Scientist: Our target is a bacterial transposase IS30-like HTH domain-containing protein, possibly just one domain of it, and the binder is an antibody Fv.

Target: MRKHYTSRNGLSRAELVKLRSQWPSNSAEYKRIGAAIYKLDHPDRVKERSKKYREKNRQYWVDWYRNSAEFKNCSERTRQRYAEFSALREAGLPVKKIAEQYGVHPQTVRNGIKTLIAD

Starting design: VH: EVQLQQSGAELVRPGALVKLSCKASGFTLTPNFMHWVKQRPEQGLELIGWILLNAGAIIYDPKFQDKASITADTSSNTAYLQLSSLTSEDTAVYYCARSISINLQYWGQGTTLTVSS VL: DIKMTQSPSSMSASLGESVTITCKASRDIKKFLSWYQQKPWKSPKTLIYYASSLDDGVPSRFSGSGSGQDYSLTISSLESDDTATYYCLQTIRANFTFGSGTKLELK

How does it sit, with residues numbered sequentially along each chain?

Colleague: It lies across the target's C-terminal helices. VH Phe33, Trp50 and Leu52 gather around target Leu88, and VH Asn54 hydrogen-bonds to target Gln101. CDR-H3 meets target Gln80, Ala83 and Glu84. VL spans target Glu76, Arg79, Glu90 and the tail around Leu116. All structures and outcomes here are computed, with effects on binding inferred from modelled complexes rather than measured.

Scientist: Take VH p.Ile100Asp, in CDR-H3, where the isoleucine has no consistent target contact. What happens?

Colleague: It is expected to reduce affinity. The aspartate reaches target Gln80, but VH Ser101 shifts from that residue to Glu84, and VH Ile102 loses target Ala83 and Glu84. A charge here probably unsettles the loop.

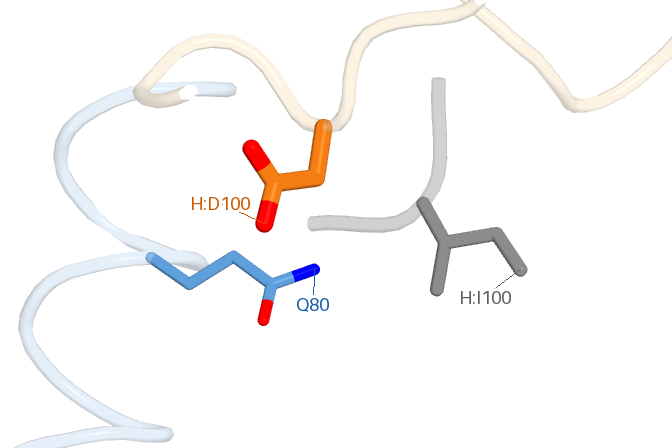
VH p.Ile100Asp beside target Gln80, with the old side chain gray, the new one orange and target residues blue. Dashes in these pictures mark polar contacts in a single prediction; some don't hold up in repeat predictions, and the text doesn't count them.

Scientist: What about VL p.Lys30Gln? This CDR-L1 lysine rests on target Leu116 and hydrogen-bonds to the Ala118 backbone.

Colleague: The calculation favors it, making it the best design so far. Glutamine keeps target Leu116, adds Ile117 and hydrogen-bonds to Arg79, which loses its bond to VL Tyr50. VL Asp28 also no longer sits near the like-charged target Asp119. A neutral amide plausibly suits the arginine better than another positive charge.

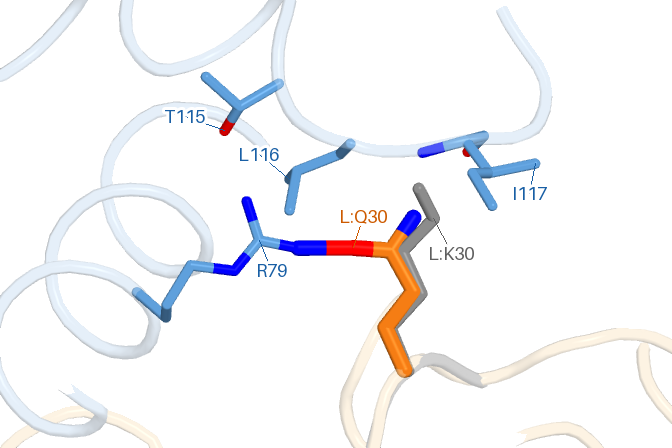
VL p.Lys30Gln with target Arg79, Leu116 and Ile117, the old binder superimposed on the new pose.

Scientist: With Gln30 carried forward, consider VL p.Arg93His in CDR-L3. The arginine lies against target Glu90 and forms salt bridges with it and Asp119.

Colleague: That candidate is strongly disfavored by the calculation. Histidine still touches and hydrogen-bonds to Glu90, but both salt bridges go. Being shorter and mostly uncharged, it seems a poor partner for these acidic residues.

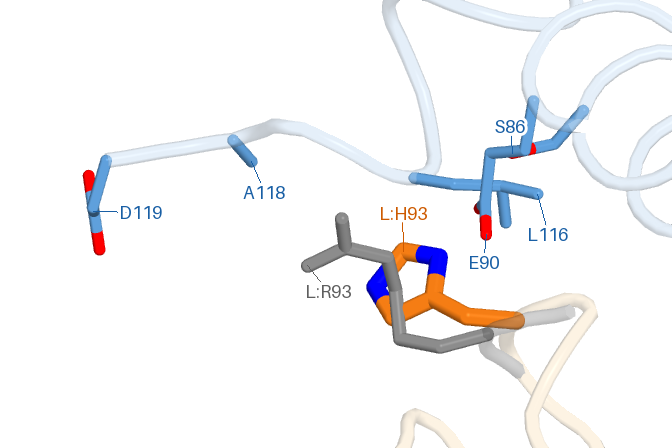
VL p.Arg93His near target Glu90 and Asp119.

Scientist: Next door is VL p.Ala94Ile. The alanine contacts target Ala87 and Glu90, and its backbone hydrogen-bonds to Glu90.

Colleague: This is expected to reduce affinity sharply. No reliable binding arrangement emerges, so there are no new contacts to read. A branched side chain may not fit so close to the helix.

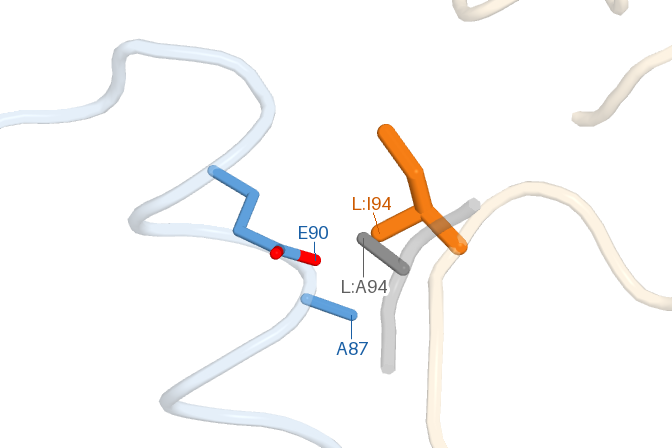
VL p.Ala94Ile beside target Ala87 and Glu90.

Scientist: How does VH p.Trp50Ile fare? That CDR-H2 tryptophan covers target Ala87 and Leu88.

Colleague: The calculation heavily disfavors it, and the Fv's placement becomes uncertain. Isoleucine is hydrophobic too, but presumably cannot replace the broad ring over this nonpolar patch.

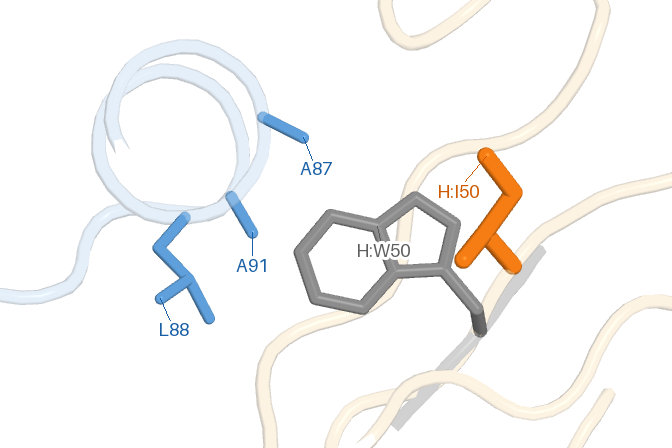
VH p.Trp50Ile facing target Ala87, Leu88 and Ala91.

Scientist: And VL p.Ala94Thr, replacing the same alanine against target Ala87 and Glu90?

Colleague: Predicted affinity drops steeply, again without a dependable model of the complex. Threonine is smaller and more polar than isoleucine, yet both branch right next to the backbone, which suggests that space is the constraint.

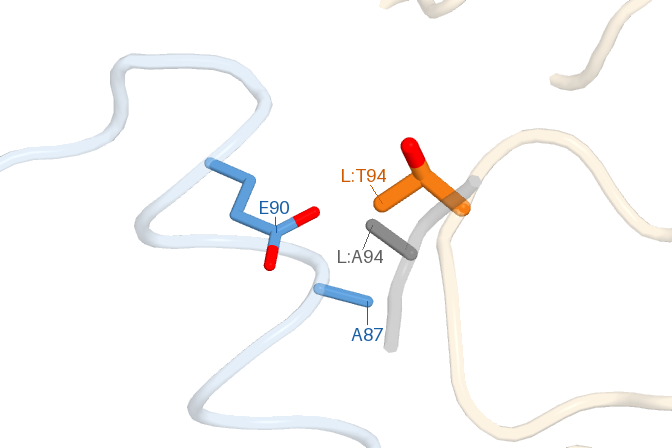
VL p.Ala94Thr beside target Ala87 and Glu90.

Scientist: In CDR-H2, VH p.Asn54Leu replaces an asparagine that hydrogen-bonds to target Gln101.

Colleague: It is expected to reduce affinity. Leucine only grazes Gln101, and the Fv shifts, with VL Tyr50 regaining its bond to target Arg79. Leucine's side chain cannot hydrogen-bond, so it probably suits this polar neighbor less well.

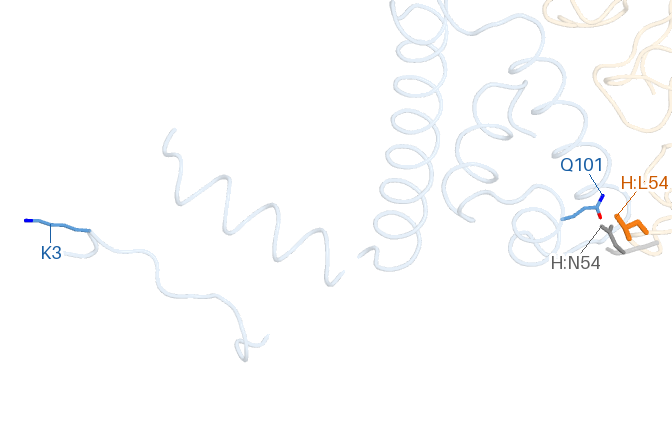
VH p.Asn54Leu with target Gln101 and Lys3.

Scientist: What of VH p.Ala55Arg? The alanine just brushes target Leu93 and Gln101.

Colleague: That is disfavored by the calculation. Arginine makes only glancing contact with those residues and target Lys97. It may be bringing bulk and positive charge near a lysine for little return.

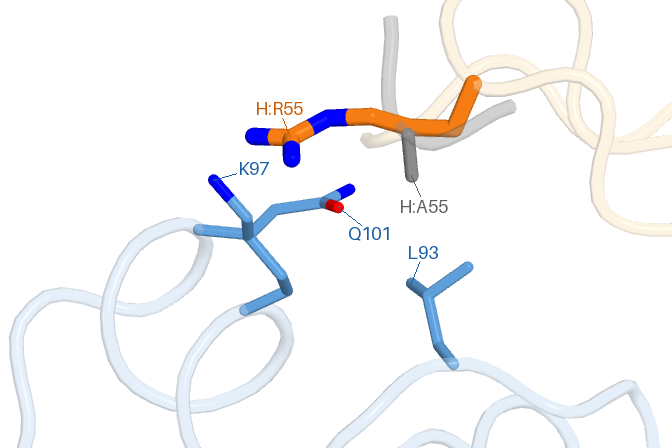
VH p.Ala55Arg near target Leu93, Lys97 and Gln101.

Scientist: Suppose that lightly touching alanine becomes glycine, VH p.Ala55Gly.

Colleague: Expected affinity is about the same, so alanine stays. Glycine only skims target Gln101. VH Pro31 gains contact with target Tyr102, and the VH Ile102 backbone bonds to target Glu84, while VH Asn54 and VL Gln30 lose their hydrogen bonds. These shifts may offset one another.

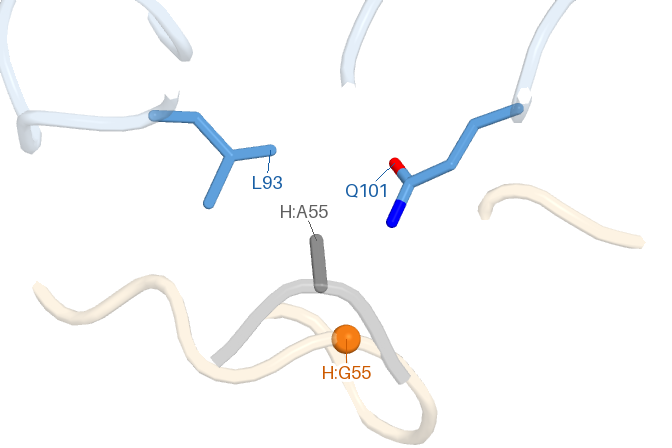
VH p.Ala55Gly near target Leu93 and Gln101.

Scientist: In CDR-H1 there is VH p.Phe27Arg, at a position with no lasting target contact.

Colleague: The calculation is essentially indifferent, and the change is not kept. Arginine makes no lasting contact either, which probably explains the tolerance. Elsewhere, VH Pro31 meets target Tyr102, the CDR-H3 backbone bonds to target Glu84, and VL Gln30 loses its bond to target Arg79.

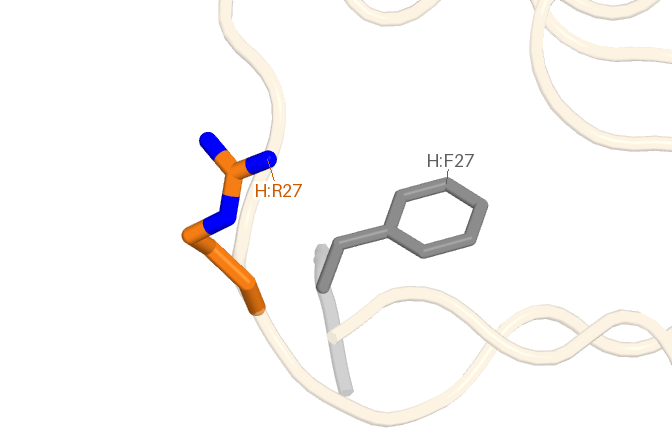
VH p.Phe27Arg, with the old binder superimposed on the new pose and no target residue near enough to draw.

Scientist: How about VL p.Ile92Pro? In the best design so far, this CDR-L3 isoleucine hardly touches target Glu90.

Colleague: A large loss of affinity is expected, and the complex cannot be placed with confidence. So light a contact does not explain that. Proline restricts the backbone and may distort the loop carrying VL Arg93 and Ala94.

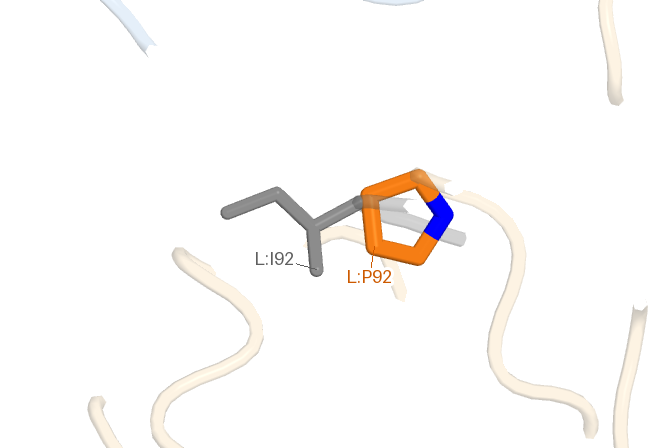
VL p.Ile92Pro, with no target residue near enough to draw.

Scientist: Return to the CDR-H3 isoleucine without a consistent target contact, this time with VH p.Ile100Leu.

Colleague: Predicted affinity is virtually unchanged, so isoleucine remains. Leucine also finds no regular partner. Alongside the aspartate result, this suggests that a hydrophobic residue here supports the loop itself.

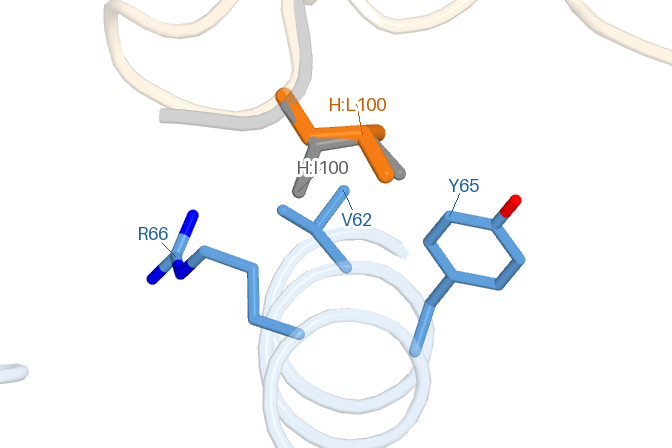
VH p.Ile100Leu with target Val62, Tyr65 and Arg66, the old binder superimposed on the new pose.

Scientist: What does VL p.Tyr50Lys do? This CDR-L2 tyrosine lies against target Glu76 and Arg79.

Colleague: It is strongly disfavored, leaving no trustworthy binding arrangement. Lysine could in principle pair with Glu76, but losing the flat ring and putting a positive charge near Arg79 likely costs more.

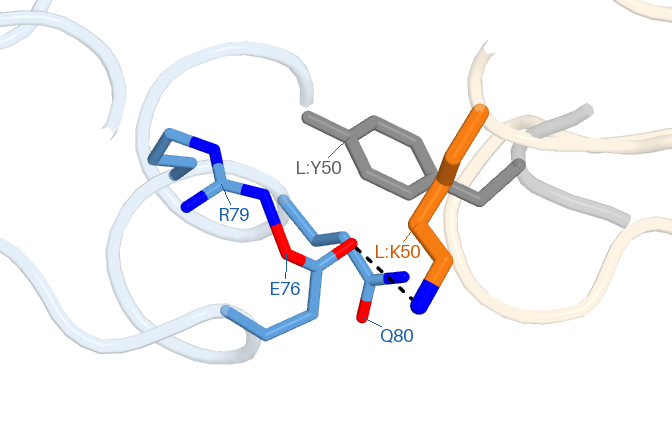
VL p.Tyr50Lys near target Glu76, Arg79 and Gln80.

Scientist: Now VH p.Ile102Leu in CDR-H3, where the isoleucine contacts target Gln80, Ala83 and Glu84.

Colleague: This is expected to enhance affinity, and it joins VL Gln30 in the best design so far. Leucine keeps Ala83 and Glu84 but leaves Gln80, which also loses a hydrogen bond from VH Asn103. The contacts do not explain the gain, though branching farther from the backbone may fit the helix better.

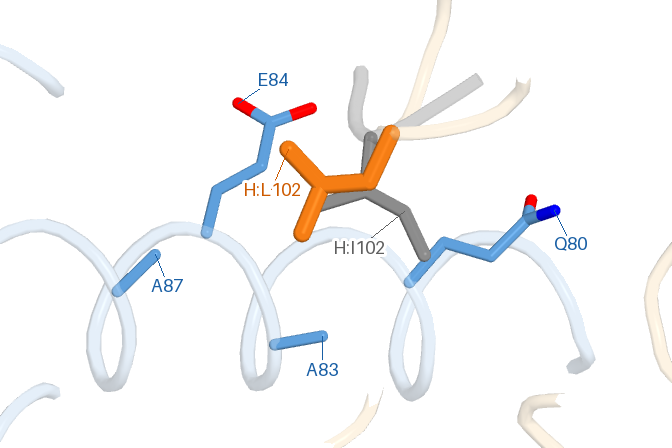
VH p.Ile102Leu against target Gln80, Ala83, Glu84 and Ala87.

Scientist: On that background, VL p.Gln30Lys restores the original residue. The glutamine hydrogen-bonds to target Arg79 and rests on Leu116.

Colleague: The calculation disfavors the reversal. Lysine keeps target Leu116, bonds to the Ala118 backbone and even forms a salt bridge with Asp119, but the Arg79 bond is gone. Both comparisons point to a neutral side chain being preferable near that arginine.

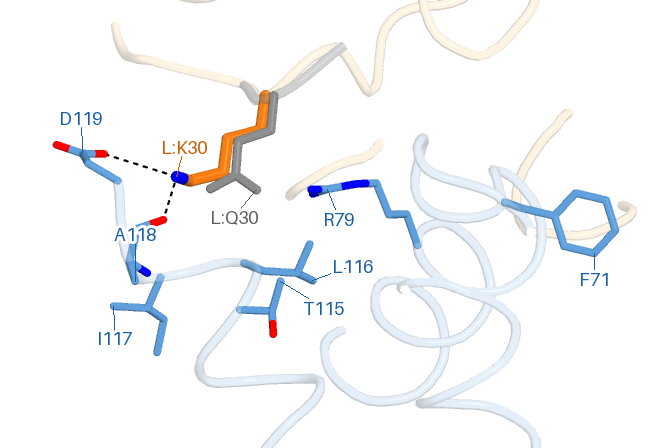
VL p.Gln30Lys among target Arg79, Leu116, Ala118 and Asp119.

Scientist: And VH p.Ser101His, where the CDR-H3 serine touches target Gln80?

Colleague: Little change in affinity is expected, so serine stays. Histidine retains Gln80 and adds a hydrogen bond to target Glu84. That bond may merely replace one with water.

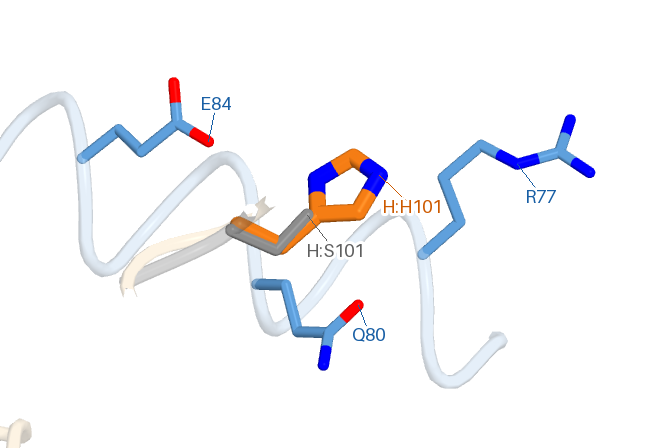
VH p.Ser101His near target Arg77, Gln80 and Glu84.

Scientist: Which design comes out best overall?

Colleague: The one with VH p.Ile102Leu/VL p.Lys30Gln. The calculation favors it greatly over the start, although confidence in its modelled interface is moderate.

Final design: VH: EVQLQQSGAELVRPGALVKLSCKASGFTLTPNFMHWVKQRPEQGLELIGWILLNAGAIIYDPKFQDKASITADTSSNTAYLQLSSLTSEDTAVYYCARSISLNLQYWGQGTTLTVSS VL: DIKMTQSPSSMSASLGESVTITCKASRDIQKFLSWYQQKPWKSPKTLIYYASSLDDGVPSRFSGSGSGQDYSLTISSLESDDTATYYCLQTIRANFTFGSGTKLELK

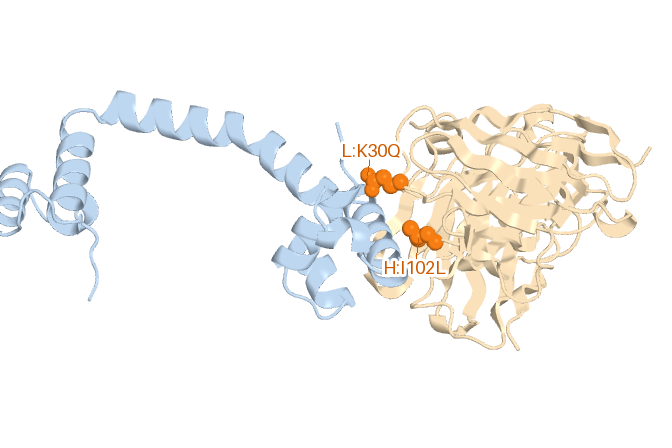
The whole final complex, with the target pale blue, the binder pale orange and the side chains that differ from the start as orange spheres.

Scientist: So what does this target want from a binder?

Colleague: The predictions favor hydrophobic cover along its helix: the broad ring of VH Trp50 on target Ala87 and Leu88, and VH Leu102 on target Ala83 and Glu84. VH Phe33 and Leu52 and VL Phe32 add packing, though no candidate varies them. Around target Arg79, the preference is for aromatic VL Tyr50 and neutral VL Gln30, while target Gln101 suits the polar VH Asn54.

In CDR-L3, the predictions favor a small VL Ala94, its backbone bonded to target Glu90, and a long, positive VL Arg93. That arginine bonds to the target Leu116 backbone in the final model, so its exact partners are uncertain. They argue against lysine near target Arg79, branched residues at VL 94, proline at VL 92, aspartate at VH 100 and arginine at VH 55. An added hydrogen bond or salt bridge does not by itself ensure higher predicted affinity.